# Designing an antibody Fv against a monooxygenase family protein

The target is an antibiotic biosynthesis monooxygenase family protein from Desulfobacteraceae, or possibly one domain of it: MPVKVVIKRKFKNPDIPKISQMLVQARTNAMHEQGYISSETLRGCENPNEIVVLSMWEEKKDWDNFKDCSTRRELEAVFAEMLEAPAEAVVYRMGMGAP

The starting binder is an antibody Fv: VH: DVQLQESGPSLVKPSQTLSLTCSVTGDSITNILVSWIRKFPGNRLEYMGFVKYDGEGFYNPSLKSRISITRDTSKNQYYLDLNSVTTEDTATYYCANVYFDYWGQGTLVTVSA VL: DIVLTQSPATLSVTPGNSVSLSCRASQSVGLLVHWYQQKSHESPRLLIKYAKILMSGIPSRFSGSGSGTDFTLSINSVETEDFGMYFCQQVNNLHTTFGGGTKLEIK

The two are predicted to dock like this:
Amino acid sequence: MPVKVVIKRKFKNPDIPKISQMLVQARTNAMHEQGYISSETLRGCENPNEIVVLSMWEEKKDWDNFKDCSTRRELEAVFAEMLEAPAEAVVYRMGMGAP
Amino acid sequence: DVQLQESGPSLVKPSQTLSLTCSVTGDSITNILVSWIRKFPGNRLEYMGFVKYDGEGFYNPSLKSRISITRDTSKNQYYLDLNSVTTEDTATYYCANVYFDYWGQGTLVTVSA
Amino acid sequence: DIVLTQSPATLSVTPGNSVSLSCRASQSVGLLVHWYQQKSHESPRLLIKYAKILMSGIPSRFSGSGSGTDFTLSINSVETEDFGMYFCQQVNNLHTTFGGGTKLEIK
């Protein structure tokens, strides 16, 4: 059952080129993982320093494996220095089907 | 304790295809993506590319028309094919995981007539 | 391609002294630079990720700094096992590139 992961980040300063480079690297790391399908980057209309990444994975376990791997944690540590607060990540199942 | 080991010919003639194998032990390549990197005489390193789990390759644009990276999960191996080689392709060839935190020992390939 | 220029090409040093190795990118790569050591007849060894994150098992005399286009690898009190080649790598995108290397040798 595919899942969608919503990651919301609010950056201290709108250094768009640096933020974009970091998001590209995050996607590159995710692309190296089993079960990665796609991702999409959204920028807040009302608050442009809020960035949301929507990623899609074949199964929740694929995201769980990537979420906690050292490669992701290392890059998340670099993001953390740029953020007003810790990133918010929420996982959703696709559709309204039975569990 | 994942280990990578490159193997293949040490001498290839110009215009031929260079074919190398990266053997993986300690884990299944269903869990490990491998990149190929080469080091020229004079110590210049060049990233060559990798192949995704779905079989799509991402290759250095300078090599894209000549390079193919594939794998065989039943043998736990990745393969590099580089077509139409010239003496400029003489290098030590490495496989490494896509995060570059562990590498094979490297294999020297000389392209000479 | 993003070109990384390392300087100096060769750096001669007496053990115990400190050194700094330079890596410059042809365009901004933010913090997305890794550093490697390669000794003769060995594979590259990852020292530093993302400009300044020291890898587990790497001695604390190694450190990295910089952002944008200008990056530095520093070695405090060079030891004899530190001699060899040092490479930087940009990981700004899938088209990762390496610098030309700096050879650190005994003076």

Residues are numbered sequentially along each chain. The site is mainly helical, with one face running from target K18 to H32 and another from T71 to M82, while E33 and Q34 lie in a loop. The light chain covers both faces, and the heavy chain gathers around H32 and the loop.

All structures and outcomes here are computed, and none has been confirmed by experiment. Each round changes the reference, meaning the best design so far, and is compared with it.

## Round 1

The light-chain changes are L to G at position 31 and N to D at position 93. L31, in CDR-L1, packs against target K18 and V78, while N93, in CDR-L3, only grazes V24.

Applied to this binder, the pair yields a much looser predicted complex. The variant has no reliable pose, so its contacts are unknown. Glycine removes a hydrophobic side chain and makes the loop more flexible, a plausible cost, although the new charge may also matter.

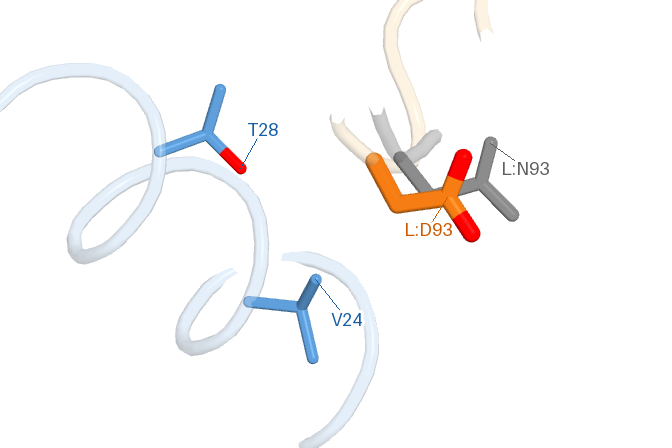
Light-chain N to D at position 93 is shown near target V24 and T28, with the old side chain gray, the new one orange and target residues blue. Here and below, any dashes link polar atoms that lie close in one sampled model; a bond that most other predictions lack is treated as absent in the text.

## Round 2

This round combines heavy-chain Y to Q at position 99 with light-chain L to G at 31 and I to V at 53. Y99, in CDR-H3, hydrogen-bonds to target E33 and the N29 backbone, and rests against N29, H32 and T71. L31 touches K18 and V78, and I53 touches E74.

The predicted binding verdict is strongly unfavorable, and the pose is uncertain. All three replacements reduce nonpolar surface, but their effects cannot be separated.

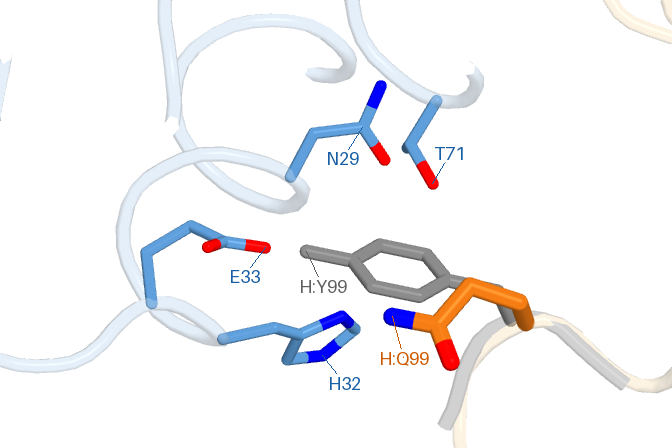
Heavy-chain Y to Q at position 99 is shown with target N29, H32, E33 and T71.

## Round 3

Heavy-chain Y to E at position 53 joins light-chain L to G at 31 and N to D at 93. Y53, in CDR-H2, lies against target E33 and Q34; the light-chain residues contact K18 and V78 and, faintly, V24.

In the prediction, association seems to deteriorate sharply, leaving no dependable pose. Glutamate could repel target E33, but the light-chain pair fares badly without it.

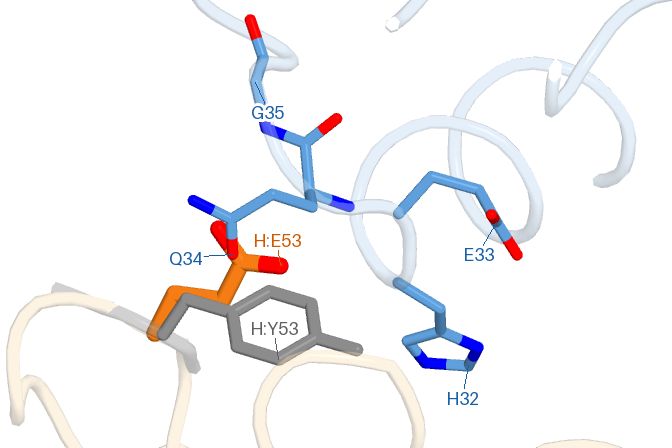
Heavy-chain Y to E at position 53, laid onto the reference pose, is shown with target H32, E33, Q34 and G35.

## Round 4

Heavy-chain Y to E at position 53 is now paired with light-chain V to N at 91. Y53 covers target E33 and Q34, and V91, in CDR-L3, packs against Q25.

Together the changes decrease predicted affinity, and the binder's placement is unresolved. Both swap a packing side chain for a more polar one, which may cost water contacts without finding a partner on the target.

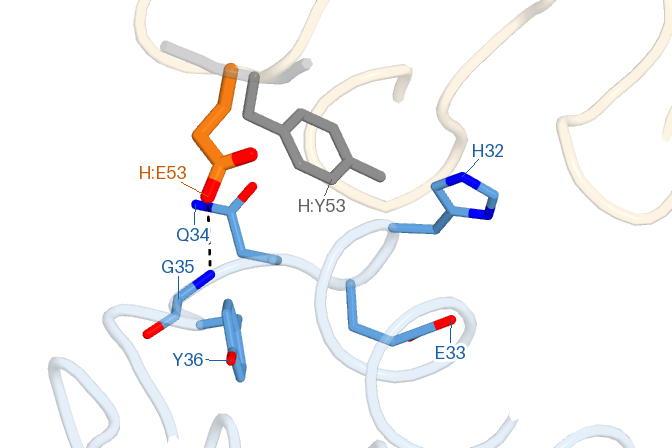
Heavy-chain Y to E at position 53 is shown with target H32, E33, Q34, G35 and Y36.

## Round 5

The changes are heavy-chain V to T at position 98 and light-chain K to R at 49. V98, in CDR-H3, packs against target H32, and the framework residue K49 forms a salt bridge with E74.

Versus the reference, this variant is predicted to be much the weaker binder, with no settled pose. Threonine roughly preserves shape and arginine preserves charge, so the size of the loss is unexplained. Added polarity beside H32 or altered salt-bridge geometry could contribute.

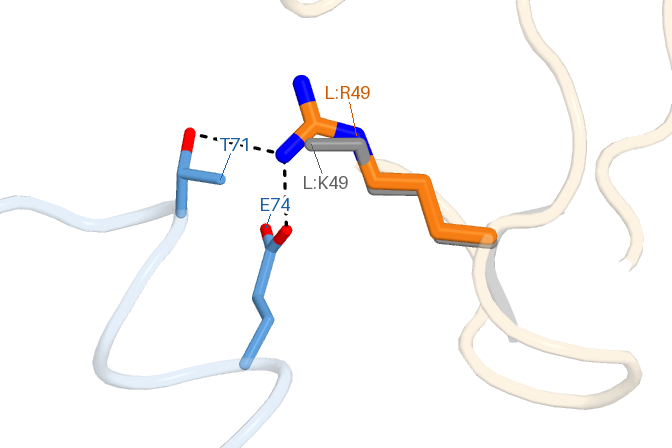
Light-chain K to R at position 49 is shown with target T71 and E74.

## Round 6

The light chain receives L to S at position 32 and Y to I at 50. L32 contacts target Q21 and Q25. Y50, in CDR-L2, lies against Q25, E74, L75 and V78 and hydrogen-bonds to N29.

These changes yield a far looser binder in the model, and no trustworthy pose. Isoleucine lacks the ring and hydroxyl with which tyrosine spans both helical faces, and the shorter serine may leave a gap.

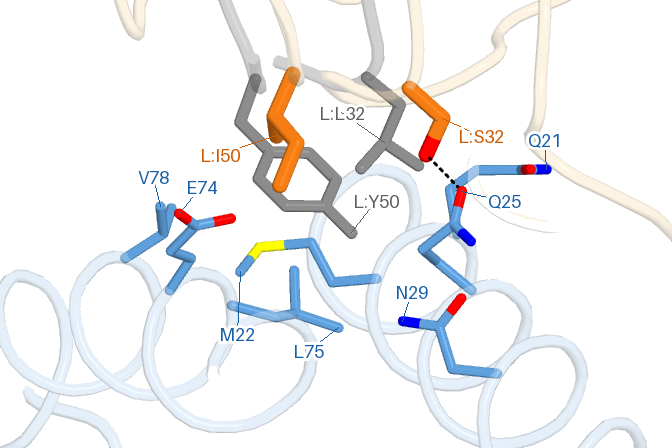
Light-chain Y to I at position 50 and L to S at 32 are shown with target Q21, M22, Q25, N29, E74, L75 and V78.

## Round 7

Heavy-chain Y to D at position 53 accompanies light-chain V to A at 91. The original residues pack against target E33 and Q34, and against Q25, respectively.

The computed verdict is very unfavorable, and the new contacts cannot be assigned. As in round 4, an acid near target E33 may be unwelcome, but the simultaneous loss of valine leaves the cause open.

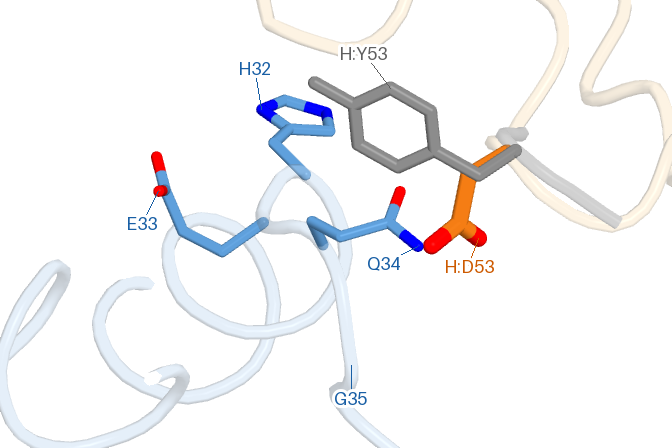
Heavy-chain Y to D at position 53, laid onto the reference pose, is shown with target H32, E33, Q34 and G35.

## Round 8

Heavy-chain D to N at position 54 and Y to Q at 99 are combined with light-chain L to G at 31. D54 has no steady target contact, Y99 engages N29, H32, E33 and T71, and L31 touches K18 and V78.

Predicted association seems to deteriorate greatly, without a clear pose. Glycine at light-chain 31 is common to this round and rounds 1 to 3, which makes it a suspect, although it never appears alone.

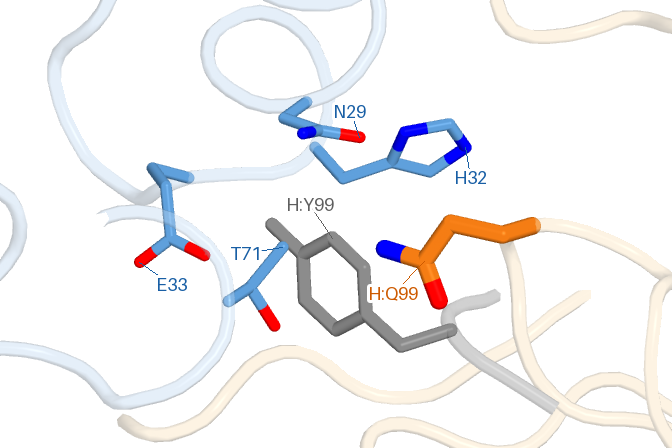
Heavy-chain Y to Q at position 99 is shown beside target N29, H32, E33 and T71.

## Round 9

The changes are heavy-chain Y to T at position 99 and light-chain G to F at 30. Y99 hydrogen-bonds to target N29 and E33 and packs against N29, H32 and T71. G30, in CDR-L1, offers only a backbone hydrogen bond to Q21.

The pair increases predicted affinity, and both changes pass into the new reference. T99 merely brushes T71, whereas F30 packs against K18, M22, V78 and M82. The ring probably covers a hydrophobic patch that glycine leaves open, outweighing the lost hydrogen bonds, though neither change is isolated. Y99 is dispensable in this setting, so its removal need not explain rounds 2 and 8.

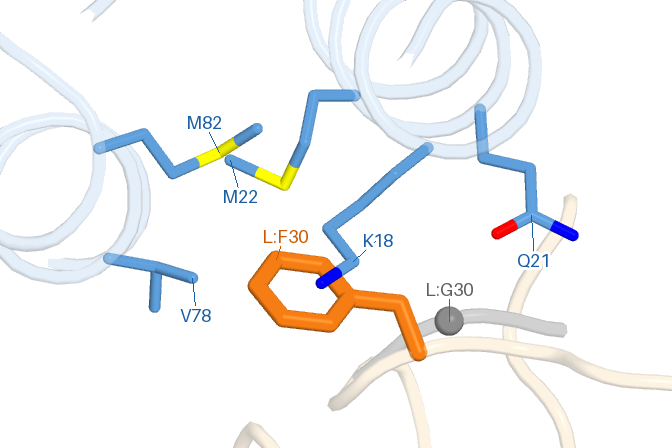
Light-chain G to F at position 30 is shown with target K18, Q21, M22, V78 and M82.

## Round 10

Heavy-chain D to N at position 54 is paired with light-chain M to E at 55. D54 makes no lasting target contact, and M55, in CDR-L2, just reaches E74.

Against the new reference, this variant is expected to be a far weaker binder, and its pose is undetermined. Such slight contacts do not explain the loss. The new glutamate might repel target E74 or compete with it for light-chain K49.

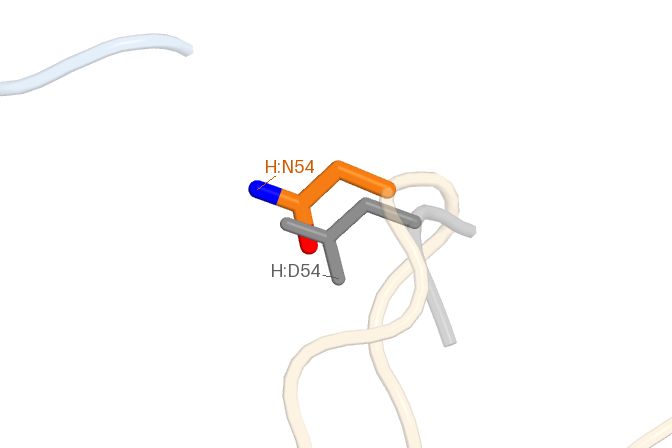
Heavy-chain D to N at position 54 is shown, with no target residue close enough to be drawn.

## Round 11

This round makes heavy-chain K to Y at position 52 and light-chain N to V at 92. In the reference, K52 grazes target M31, and N92 lightly touches V24 and Q25.

The changes yield a much looser modelled complex with no reliable arrangement. Little direct contact is at stake, so the cause is unclear. A bulky ring or a branched valine might crowd the interface or distort its own loop.

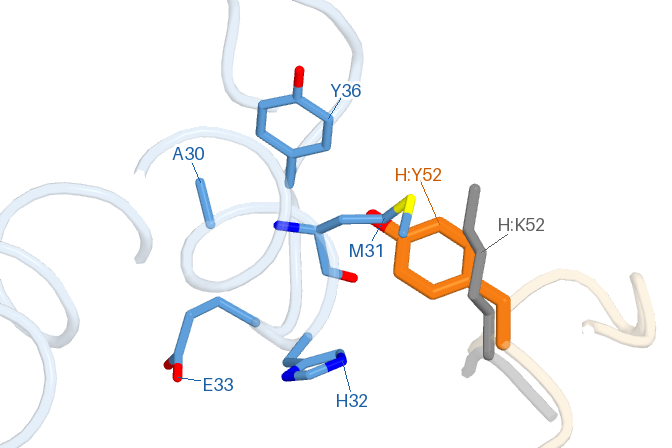
Heavy-chain K to Y at position 52, laid onto the reference pose, is shown with target A30, M31, H32, E33 and Y36.

## Round 12

Heavy-chain F to Y at position 50 and Y to W at 53 join light-chain N to S at 92. F50, in CDR-H2, packs against target H32, Y53 lies on E33 and Q34, and N92 skims V24 and Q25.

The predicted verdict is strongly favorable, and this variant becomes the reference. Heavy-chain Y50 still packs against H32, while W53 hydrogen-bonds to the H32 backbone and rests on Q34. Light-chain S92 contacts Q21.

Elsewhere, light-chain Y50 gains a hydrogen bond and packing with Q25, and L94 packs against V24. Heavy-chain F58 loses M31, and light-chain L32 loses Q25. Tryptophan, with its broad ring and hydrogen-bond donor, plausibly suits the loop, and serine may let the light chain settle differently. The credit belongs to the three changes together.

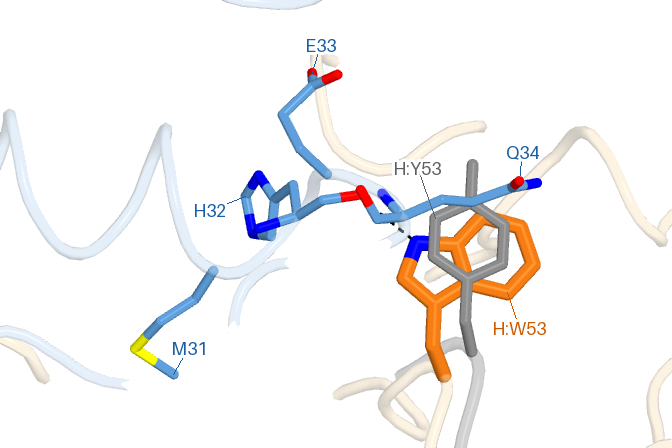
Heavy-chain Y to W at position 53 is shown with target M31, H32, E33 and Q34.

## Round 13

The light-chain changes are S to H at position 28 and Y to N at 50. The S28 backbone hydrogen-bonds to target Q21. Y50 hydrogen-bonds to Q25 and N29 and packs against Q25, E74, L75 and V78.

Modelled association seems to deteriorate severely, and the pose becomes uncertain. Histidine could in principle keep a backbone bond, whereas asparagine is too short to match tyrosine's reach. Position 50 is therefore the likelier cause.

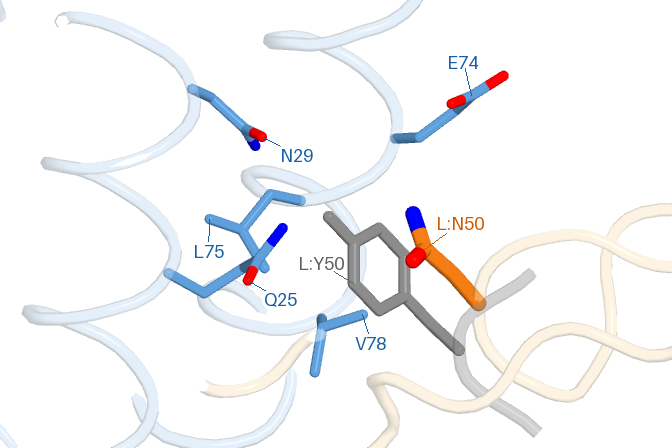
Light-chain Y to N at position 50, laid onto the reference pose, is shown with target Q25, N29, E74, L75 and V78.

## Round 14

Heavy-chain Y to F at position 50 accompanies light-chain K to E at 52. Y50 rests on target H32, and K52, in CDR-L2, forms a salt bridge with E81.

The pair greatly decreases predicted affinity and gives no firm pose. Phenylalanine packs against H32 in earlier references, so suspicion falls mainly on the charge reversal, which would turn attraction to E81 into repulsion.

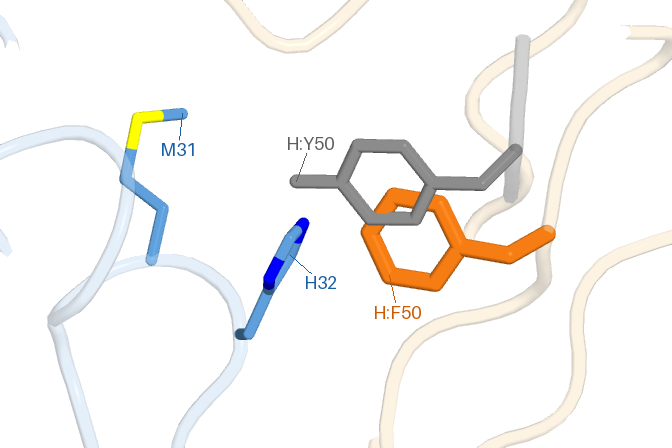
Heavy-chain Y to F at position 50 is shown with target M31 and H32.

## Round 15

Heavy-chain W to N at position 53 is combined with light-chain Y to E at 50 and L to F at 94. W53 engages the target H32 backbone and Q34. Y50 spans Q25, N29, E74, L75 and V78, and L94 touches V24.

Versus the reference, the variant is probably a far weaker binder in the model, which cannot place it reliably. Losing both aromatic contacts and putting an acid near E74 could account for this, obscuring any effect at position 94.

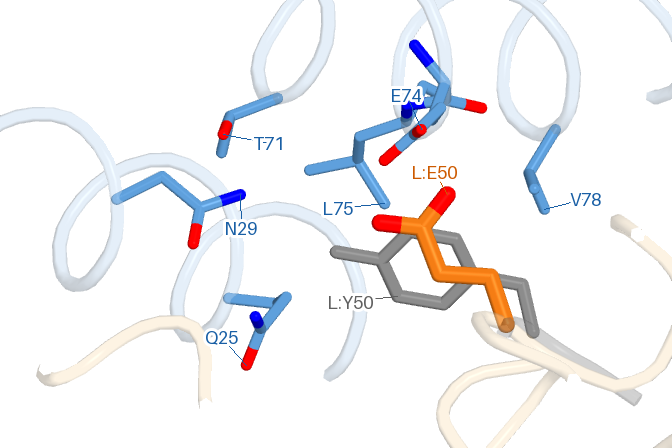
Light-chain Y to E at position 50, laid onto the reference pose, is shown with target Q25, N29, T71, E74, L75 and V78.

## Round 16

The heavy chain receives W to G at position 53 and V to S at 98. W53 hydrogen-bonds to the target H32 backbone and covers Q34, while V98 packs against H32.

These changes yield a much looser predicted binder with no defined pose. Both strip side-chain surface from around H32, probably weakening the heavy chain's hold there.

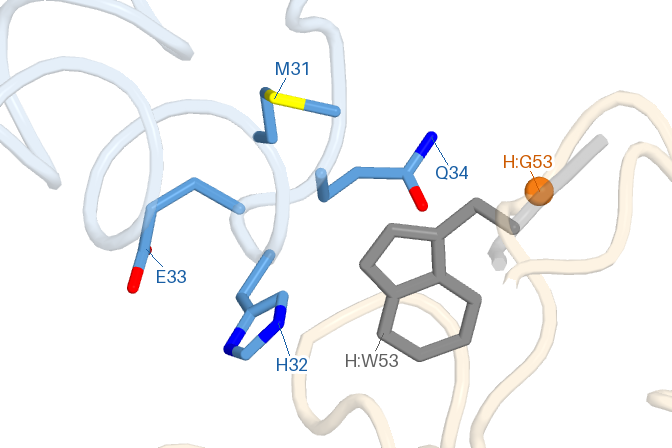
Heavy-chain W to G at position 53 is shown with target M31, H32, E33 and Q34.

## What the target wants from a binder

The best design overall comes from round 12: VH: DVQLQESGPSLVKPSQTLSLTCSVTGDSITNILVSWIRKFPGNRLEYMGYVKWDGEGFYNPSLKSRISITRDTSKNQYYLDLNSVTTEDTATYYCANVTFDYWGQGTLVTVSA VL: DIVLTQSPATLSVTPGNSVSLSCRASQSVFLLVHWYQQKSHESPRLLIKYAKILMSGIPSRFSGSGSGTDFTLSINSVETEDFGMYFCQQVSNLHTTFGGGTKLEIK

It carries heavy-chain Y50, W53 and T99 and light-chain F30 and S92. It is predicted to bind far better than the start, and its modelled interface is confident.

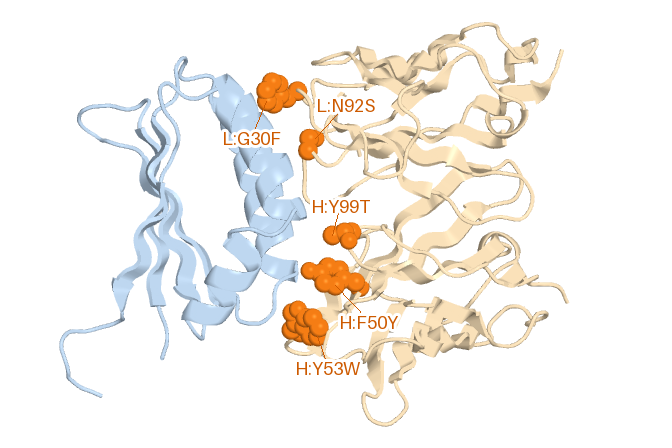
The final complex is shown with the target pale blue, the binder pale orange and the side chains that differ from the start as orange spheres.

On the helical faces, the predictions favor an aromatic ring at light-chain 30 over target K18, M22, V78 and M82, with leucines at 31 and 32. They favor tyrosine at light-chain 50, which combines packing with hydrogen bonds to Q25 and N29, and lysines at 49 and 52 opposite E74 and E81. Light-chain V91, a small S92 and L94 meet Q25, Q21 and V24.

Around target H32, the predictions favor heavy-chain tryptophan at 53, an aromatic ring at 50, and nonpolar L33 and V98. Heavy-chain 99 can be small, at least alongside light-chain F30.

Because every round combines changes, these preferences for individual positions remain inferences. The predictions disfavor variants that put acids near target E33, E74 or E81, replace the aromatic residue at heavy-chain 53 or light-chain 50 with a nonaromatic one, or trade hydrophobic contacts for glycine or small polar side chains.